Q: What is the starting design, and how does it sit on its target? These are the sequences.

Target, the DH domain of human Rho guanine nucleotide exchange factor 40: AQQRLVSELIACEQDYVATLSEPVPPPGPELTPELRGTWAAALSARERLRSFHRTHFLRELQGCATHPLRIGACFLRHGDQFSLYAQYVKHRHKLENGLAALSPLSKGSMEAGPYLPRALQQPLEQLTRYGRLLEELLREAGPELSSECRALGAAVQLLREQEARGRDL

Starting binder, 67 residues: SEEEAERLANAILAFWDVIYAHPGIDEDEAERVIRRVLAEQGVSEENLDRYFEVIILQWRAWKRLRQ

Predicted complex (target, then binder):
Amino acid sequence: AQQRLVSELIACEQDYVATLSEPVPPPGPELTPELRGTWAAALSARERLRSFHRTHFLRELQGCATHPLRIGACFLRHGDQFSLYAQYVKHRHKLENGLAALSPLSKGSMEAGPYLPRALQQPLEQLTRYGRLLEELLREAGPELSSECRALGAAVQLLREQEARGRDL
Amino acid sequence: SEEEAERLANAILAFWDVIYAHPGIDEDEAERVIRRVLAEQGVSEENLDRYFEVIILQWRAWKRLRQ
């Protein structure tokens, strides 16, 4: 069961890296300077995430394929990189709020449905997937109080804190 | 590479400014615009090809969705 969870996490990571290259066109030429700046900040954070996941994190997860309980440490070693998620959440939340304040016709025709690409939601969904898989891995390890199980628990908290922190910024 | 990520983001926005003003440009013109906006943002030579690919693939995908 632990090996299956690690294999799922690695496959999920490969898919996630691919999604970070998907198109994210702005909703139109009418962005205010503030929304345009927020869009740029979101794109910048997304590229930094793509670079980290593509060039480093995927390989680190693959290196844990035969040692599932080491995965918690992989997340904790890159706490600085995972803090980019809070920045991304903040920018995406600002975009959602700013776009909601525009005309309903503009929102409905350009941004509310298929115009807001799924790629902008993928980092938030990925945080949820990481948390779910790590919690499941911790559950499969049982009630052991090893340092590896503590690291898994800490990694789950790290990931949950990124979404919450981003919304408070 | 925070600086490079910011340069890419600004190049992407500048590219879409052009696309929204001229939605019917062909691929040769799109390629020229992409290279121009990357150069204007000061993207390093080591990242030019990679970032060009990021933007052109986004444009191609967008064109397909707008059919």
């Amino acid at each position: 069961a632990q090996q299956r969870l690690v294999s799922e996490l690695i496959a999920c990571e490969q898919d996630y890296v691919a999604t970070l290259s998907e198109p994210v066109p702005p909703p139109g030429p009418e962005l205010t300077p503030e929304l345009r700046g927020t869009w740029a900040a979101a794109l910048s954070a997304r590229e930094r995430l793509r670079s980290f996941h593509r060039t480093h994190f995927l390989r680190e997860l693959q290196g844990c394929a035969t040692h599932p309980l080491r995965i918690g440490a992989c997340f904790l070693r890159h706490g600085d990189q995972f803090s980019l998620y809070a920045q991304y959440v903040k920018h995406r939340h600002k975009l959602e709020n700013g776009l909601a304040a525009l005309s309903p016709l503009s929102k409905g025709s350009m941004e509310a449905g298929p115009y807001l690409p799924r790629a902008l939601q993928q980092p938030l969904e990925q945080l949820t997937r990481y948390g779910r898989l790590l919690e499941e891995l911790l559950r499969e390890a049982g009630p052991e109080l090893s340092s590896e199980c503590r690291a898994l628990g800490a990694a789950v908290q790290l990931l949950r804190e990124q979404e919450a922190r981003g919304r408070d910024l | 590479s925070e600086e490079e990520a910011e340069r890419l983001a600004n190049a992407i926005l500048a590219f879409w400014d052009v696309i929204y003003a001229h939605p019917g440009i062909d691929e040769d013109e799109a390629e020229r615009v992409i290279r121009r906006v990357l150069a204007e943002q000061g993207v390093s030579e080591e990242n030019l090809d990679r970032y060009f690919e990021v933007i052109i693939l986004q444009w191609r995908a967008w064109k397909r969705l707008r059919q």

A: All structures and binding effects here are computed, not measured. The binder's first helix lays Ala5, Leu8, Ala9, Ile12 and Leu13 along a target helix, while its Trp16 and Tyr20 meet a proline-rich target loop. Gln58, Ala61 and Trp62, in the binder's third helix, also touch that loop. Binder Glu2, Asp17 and Arg50 form salt bridges with target Arg48, Arg36 and Glu47, respectively. This design is the initial reference, meaning the best so far, on which substitutions are made.

Q: Does the design with Y20F, Q58V, W62I and R66V retain less affinity than the reference?

A: Yes, far less is predicted, and it has no reliable placement. Phenylalanine lacks the hydroxyl with which binder Tyr20 can hydrogen-bond to the backbone of target Pro26, though other loop contacts are altered too.

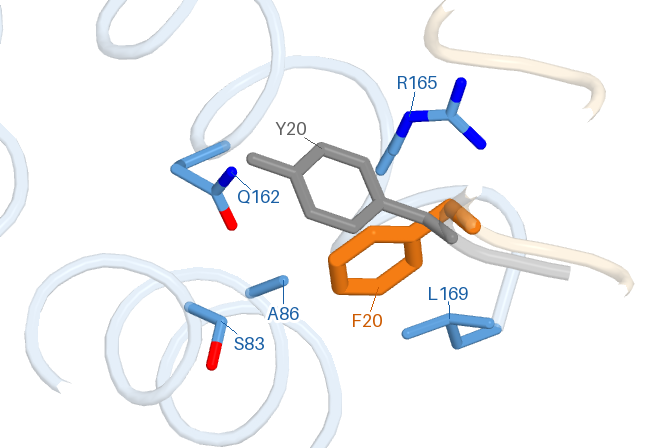
Y20F near target Ser83, Ala86 and Arg165, with the old binder overlaid on the new pose, the old side chain gray, the new orange and target residues blue. Dashes in these pictures mark polar contacts in a single prediction; the description keeps to bonds found in a majority of the models.

Q: Do N10Y, D17Q, Y51N and Q58I make the binder stick better?

A: No, predicted binding is much worse, with no dependable pose. Neutralizing binder Asp17 removes the charge paired with target Arg36, which may contribute.

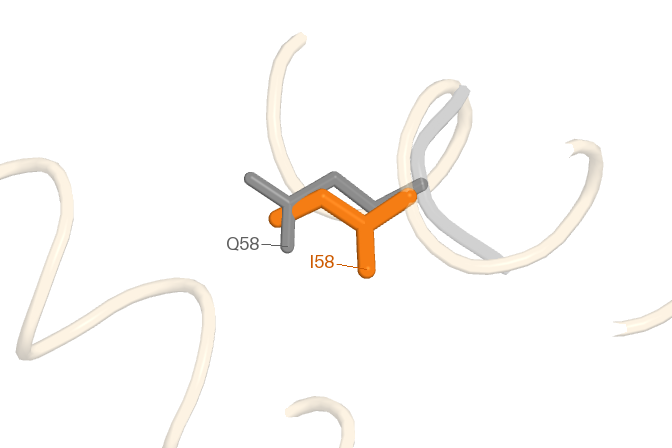
Q58I, overlaid on the new pose, with no target residue close enough to draw.

Q: Are E2W and Q58L favorable for binding?

A: No, they are predicted to be strongly unfavorable, leaving the placement uncertain. Both replace polar binder residues with hydrophobic ones, and tryptophan cannot keep the salt bridge to target Arg48.

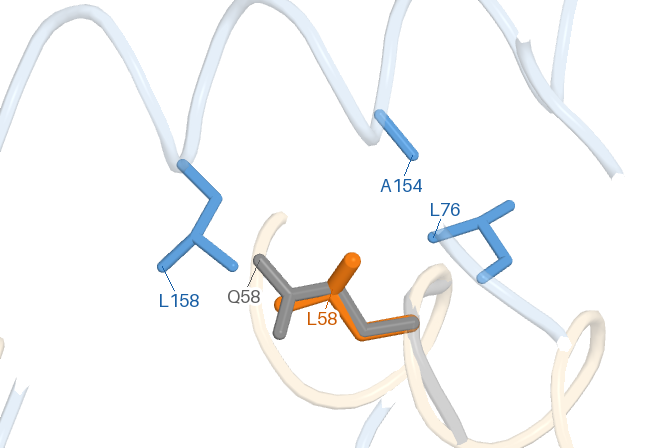
Q58L, overlaid near target Leu76, Ala154 and Leu158.

Q: Would the design with L13Y and W16F be preferred over the reference?

A: No, the reference is expected to bind far better. Binder Leu13 originally nestles against target Arg36, Trp39 and Ala40, and binder Trp16 against target Pro25 and Pro26. The new rings may fit poorly, but no trustworthy pose emerges to show it.

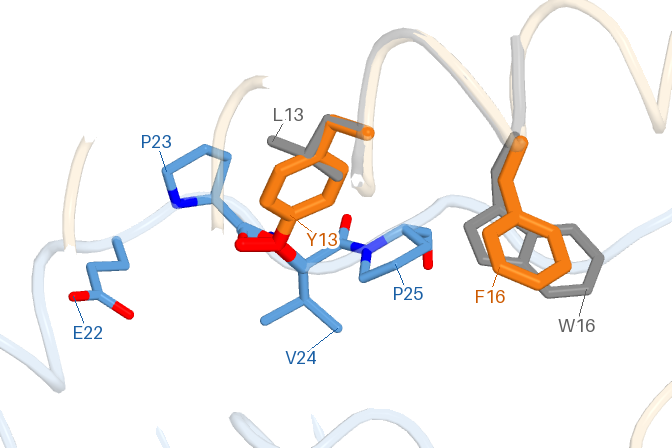
L13Y and W16F, overlaid near target Glu22, Pro23, Val24 and Pro25.

Q: Could A5D, L8F, L13E and V43I boost binding?

A: No, they probably reduce predicted binding. The binder moves elsewhere, pairing its Asp5 with target Arg70 and its Glu13 with target Arg59. Acids may be unwelcome where nonpolar side chains previously lay against the target helix.

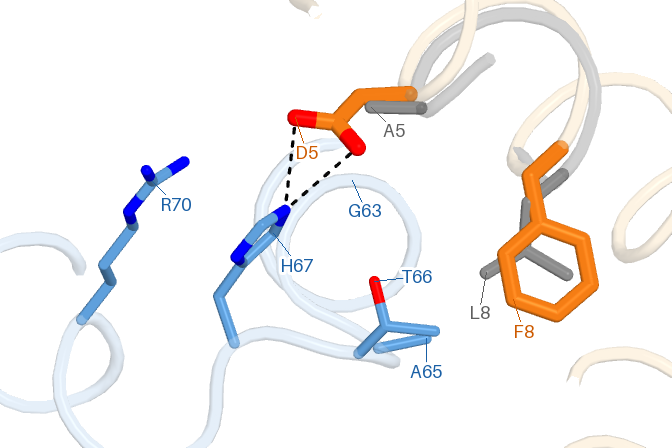
A5D and L8F, overlaid near target Ala65, Thr66, His67 and Arg70.

Q: Tell me if Y20L and R50K compromise binding.

A: Yes, modelled binding is compromised, and the pose shifts. Binder Lys50 keeps the bridge to target Glu47, but binder Leu20 touches only target Pro29, losing tyrosine's hydrogen bond and broader loop contact. The bridge to target Arg48 also disappears.

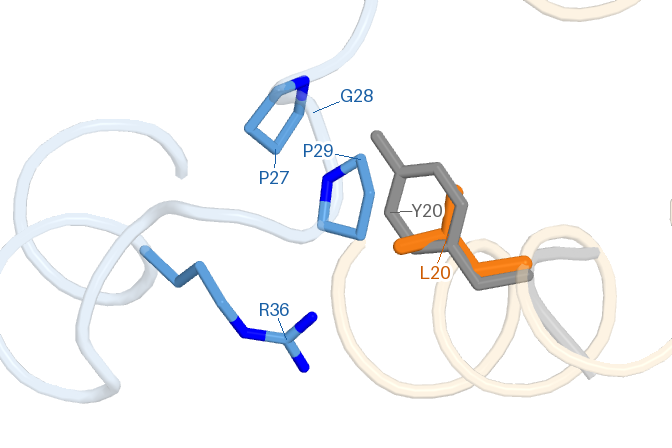
Y20L, overlaid near target Pro27, Gly28, Pro29 and Arg36.

Q: Does the design with A9Y and D17N retain less affinity?

A: Yes, it is predicted to retain less. Binder Tyr9 meets target Arg59 and Gln62 in a different pose, and the bridge to target Arg36 is gone. Tyrosine may be too large for alanine's place against target Ala40, Leu43 and Ser44.

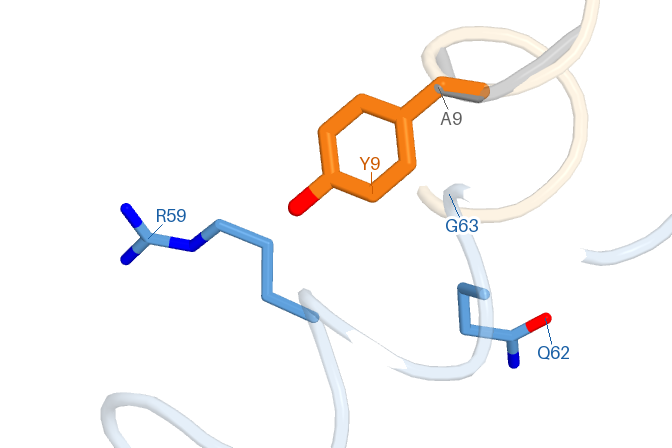
A9Y, overlaid near target Arg59, Gln62 and Gly63.

Q: Do E2D, I12V, D17Q and R50Y make the binder stick better?

A: No, computed binding is far worse. Binder Asp2 and Val12 keep the old partners, but its Gln17 and Tyr50 replace the salt bridges to target Arg36 and Glu47 with hydrogen bonds. This suggests that charge pairing matters, though no substitution is isolated.

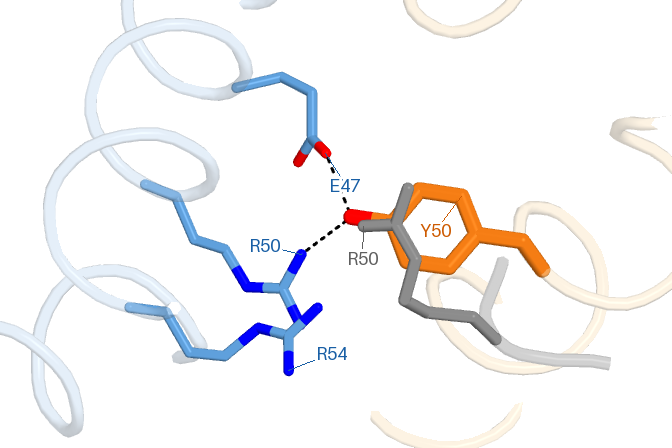
R50Y beside target Glu47, Arg50 and Arg54.

Q: Are E6H, L13E, Q58I and R66L favorable?

A: No, the prediction is strongly unfavorable, without a credible pose. Glutamate again replaces binder Leu13, and burying a charge beside target Trp39 could be costly.

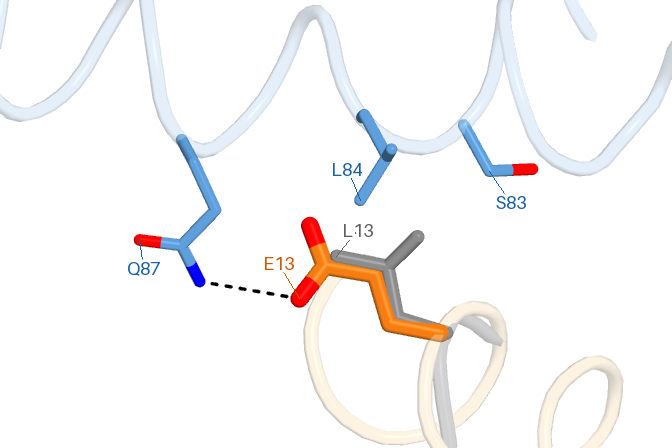
L13E, overlaid near target Ser83, Leu84 and Gln87.

Q: Would the design with A5G and Y51R be preferred?

A: No, the reference is predicted to bind far better, and the new placement is unreliable. Glycine removes binder Ala5's methyl group from beside target Ser44, Glu47 and Arg48 and may loosen the helix. Binder Tyr51 only grazes the target, but replacing it could affect the fold.

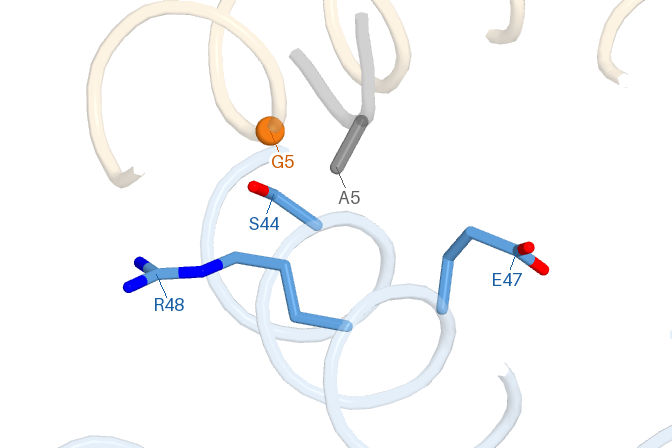
A5G beside target Ser44, Glu47 and Arg48.

Q: Could A5S and A61V boost binding?

A: Yes, a slight boost is predicted, making this the reference. Binder Ser5, still small, keeps alanine's partners, while position 61 loses steady contact with target Pro23. Binder Gln58 gains a hydrogen bond to the backbone of target Val24, and binder Tyr20 switches its bond from target Pro26 to Pro27. The benefit may therefore be indirect.

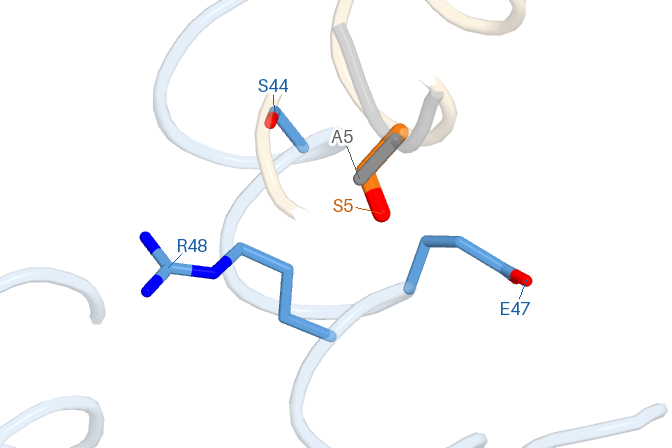
A5S beside target Ser44, Glu47 and Arg48.

Q: Tell me if E2Q and L8K compromise binding.

A: Yes, predicted binding suffers badly, with no convincing pose. The binder loses an acid paired with target Arg48 and adds a positive charge nearby, which may outweigh any attraction to target Glu47.

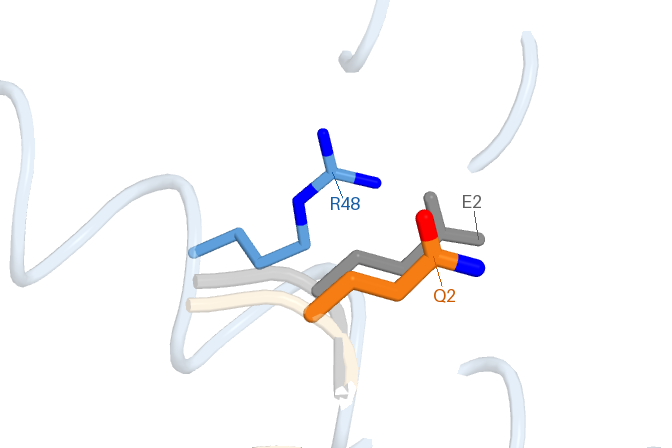
E2Q beside target Arg48.

Q: Does the design with W16Y and R50H retain less affinity?

A: No, it is expected to retain about the same. In a shifted pose, binder Tyr16 still lies against the loop prolines, while binder His50 gives up the bridge to target Glu47 and hydrogen-bonds to the target's own Arg50. Relief of repulsion between the arginines may offset that loss. Neither substitution is kept.

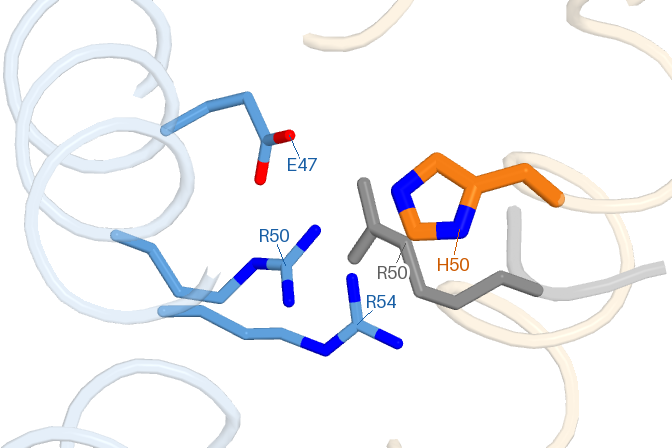
R50H beside target Glu47, Arg50 and Arg54.

Q: Do S1W, E2N, S5T and Q58W make the binder stick better?

A: No, modelled binding is much worse, and the pose is uncertain. Binder Asn2 cannot form a salt bridge with target Arg48, and its bulky Trp58 may not reproduce glutamine's hydrogen bond to target Val24.

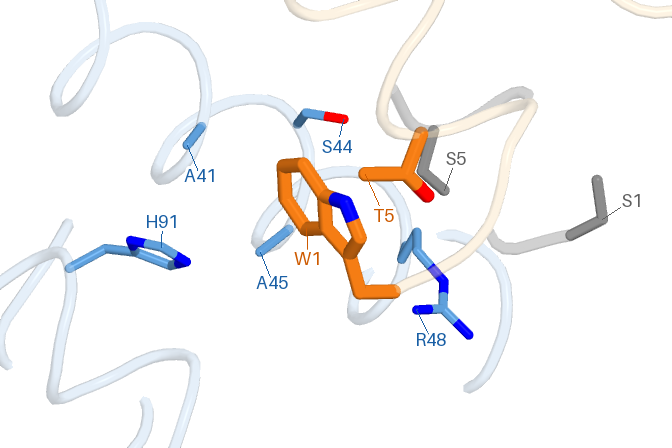
S5T and S1W, overlaid near target Ala41, Ser44 and Arg48.

Q: Are N10R, I12M, L13A and D28E favorable?

A: No, they are predicted to be unfavorable. Binder Ile12 and Leu13 both touch target Trp39 in the reference. In the new, different pose, binder Met12 meets target Gln62 and Ala65, and binder Ala13 has no steady partner, suggesting a lost hydrophobic anchor.

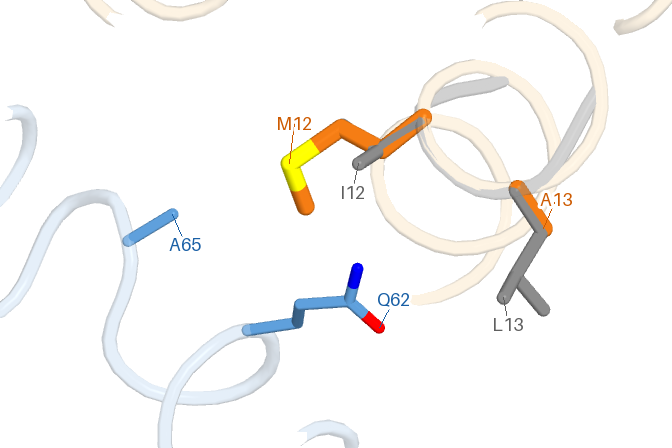
I12M and L13A, overlaid near target Gln62 and Ala65.

Q: Would the design with N10R and W16Y be preferred?

A: Yes, it is predicted to bind far better and becomes the reference. Binder Tyr16 keeps tryptophan's contacts with target Pro26 and Pro27 and adds Trp39 and Ala40, spanning loop and helix, although the bridge to target Arg36 is lost. Binder Arg10 makes no lasting contact, so tyrosine seems the likelier contributor, but neither substitution appears alone.

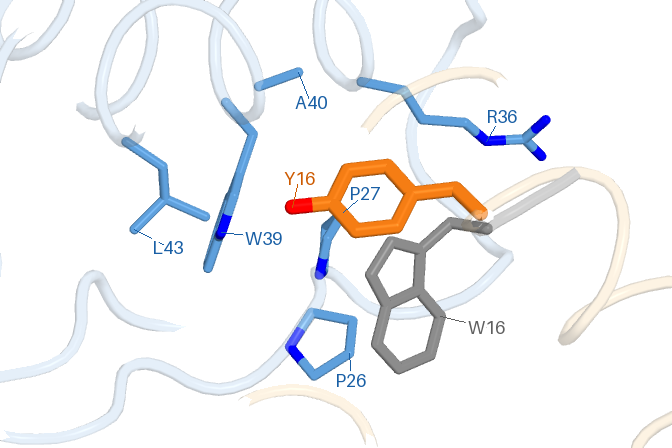
W16Y, overlaid near target Pro26, Pro27, Trp39 and Ala40.

Q: Could I12M, L13A, L57G and L65R boost binding?

A: Yes, predicted binding improves, and this becomes the reference. Flexible binder Met12 reaches beyond target Ala40 to Leu43 and Ser44, and binder Asp17 regains its bridge to target Arg36. Binder Ala13 and Gly57 give up packing, and its Arg65 only brushes the loop. I12M and L13A accompany a loss earlier, so context, perhaps binder Tyr16, seems to matter.

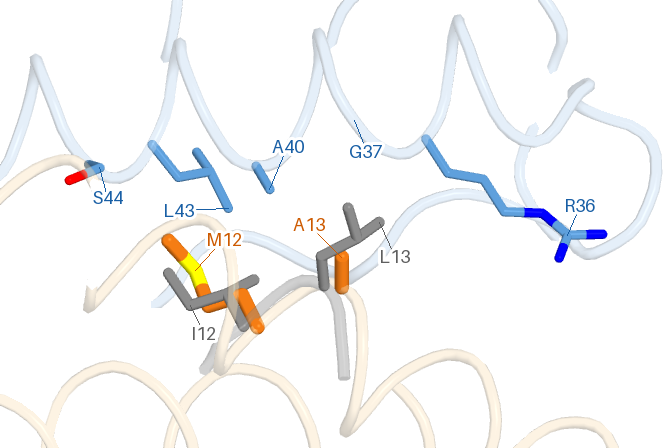
I12M and L13A beside target Arg36, Ala40, Leu43 and Ser44.

Q: Tell me if E2D, Y20D, V54H and Q58V compromise binding.

A: Yes, computed binding is severely compromised, with no reliable placement. Aspartate is unlikely to cover target Gly28, Pro29 and Arg36 as binder Tyr20 does, and the side chains resting on target Glu47 and Leu43 change too.

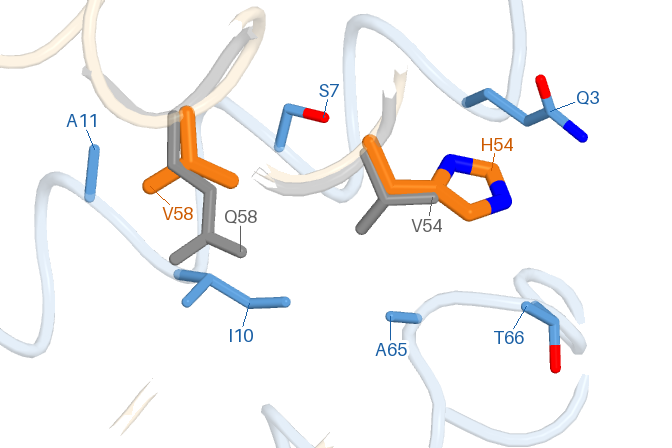
Q58V and V54H, overlaid near target Ser7, Ile10, Ala65 and Thr66.

Q: Does the design with R7K and V33A retain less affinity?

A: No, predicted affinity is about the same, so the reference stands. Neither binder position steadily touches the target before or after, and added loop contacts elsewhere bring no clear benefit.

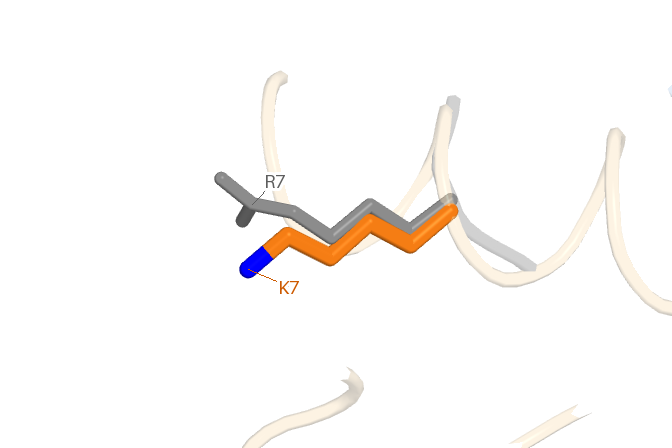
R7K, with no target residue close enough to draw.

Q: Which design is best overall?

A: The one carrying A5S, N10R, I12M, L13A, W16Y, L57G, A61V and L65R. Its interface is modelled with confidence, and it is predicted to bind far better than the start.

Final binder: SEEESERLARAMAAFYDVIYAHPGIDEDEAERVIRRVLAEQGVSEENLDRYFEVIIGQWRVWKRRRQ

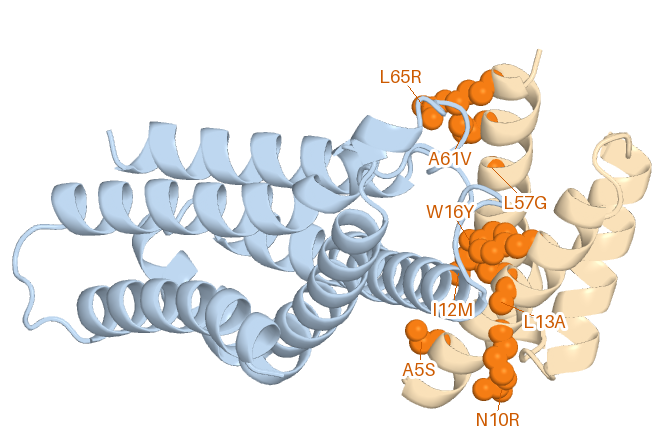
The final complex, with the target pale blue, the binder pale orange and side chains that differ from the start as orange spheres.

Q: What does this target want from a binder?

A: The predictions favor gripping its proline-rich loop and neighboring helix together. On the loop, they favor aromatic rings, which pack well against proline: binder Tyr16 also reaches the helix, Tyr20 adds a hydrogen bond to the backbone, and Trp62 lends support alongside Ile19 and Val61. Along the target helix, they favor small side chains at binder positions 5 and 9 and hydrophobic ones at 8 and 12, flanked by binder Asp17 and Arg50 pairing with target Arg36 and Glu47.

They disfavor glycine or aspartate at binder position 5, bulk at 9, and glutamate or tyrosine at 13. Every design replacing binder Glu2, Leu8, Asp17, Tyr20 or Gln58 is also predicted to bind worse, or probably so. Because the substitutions always come in groups, these preferences remain inferences.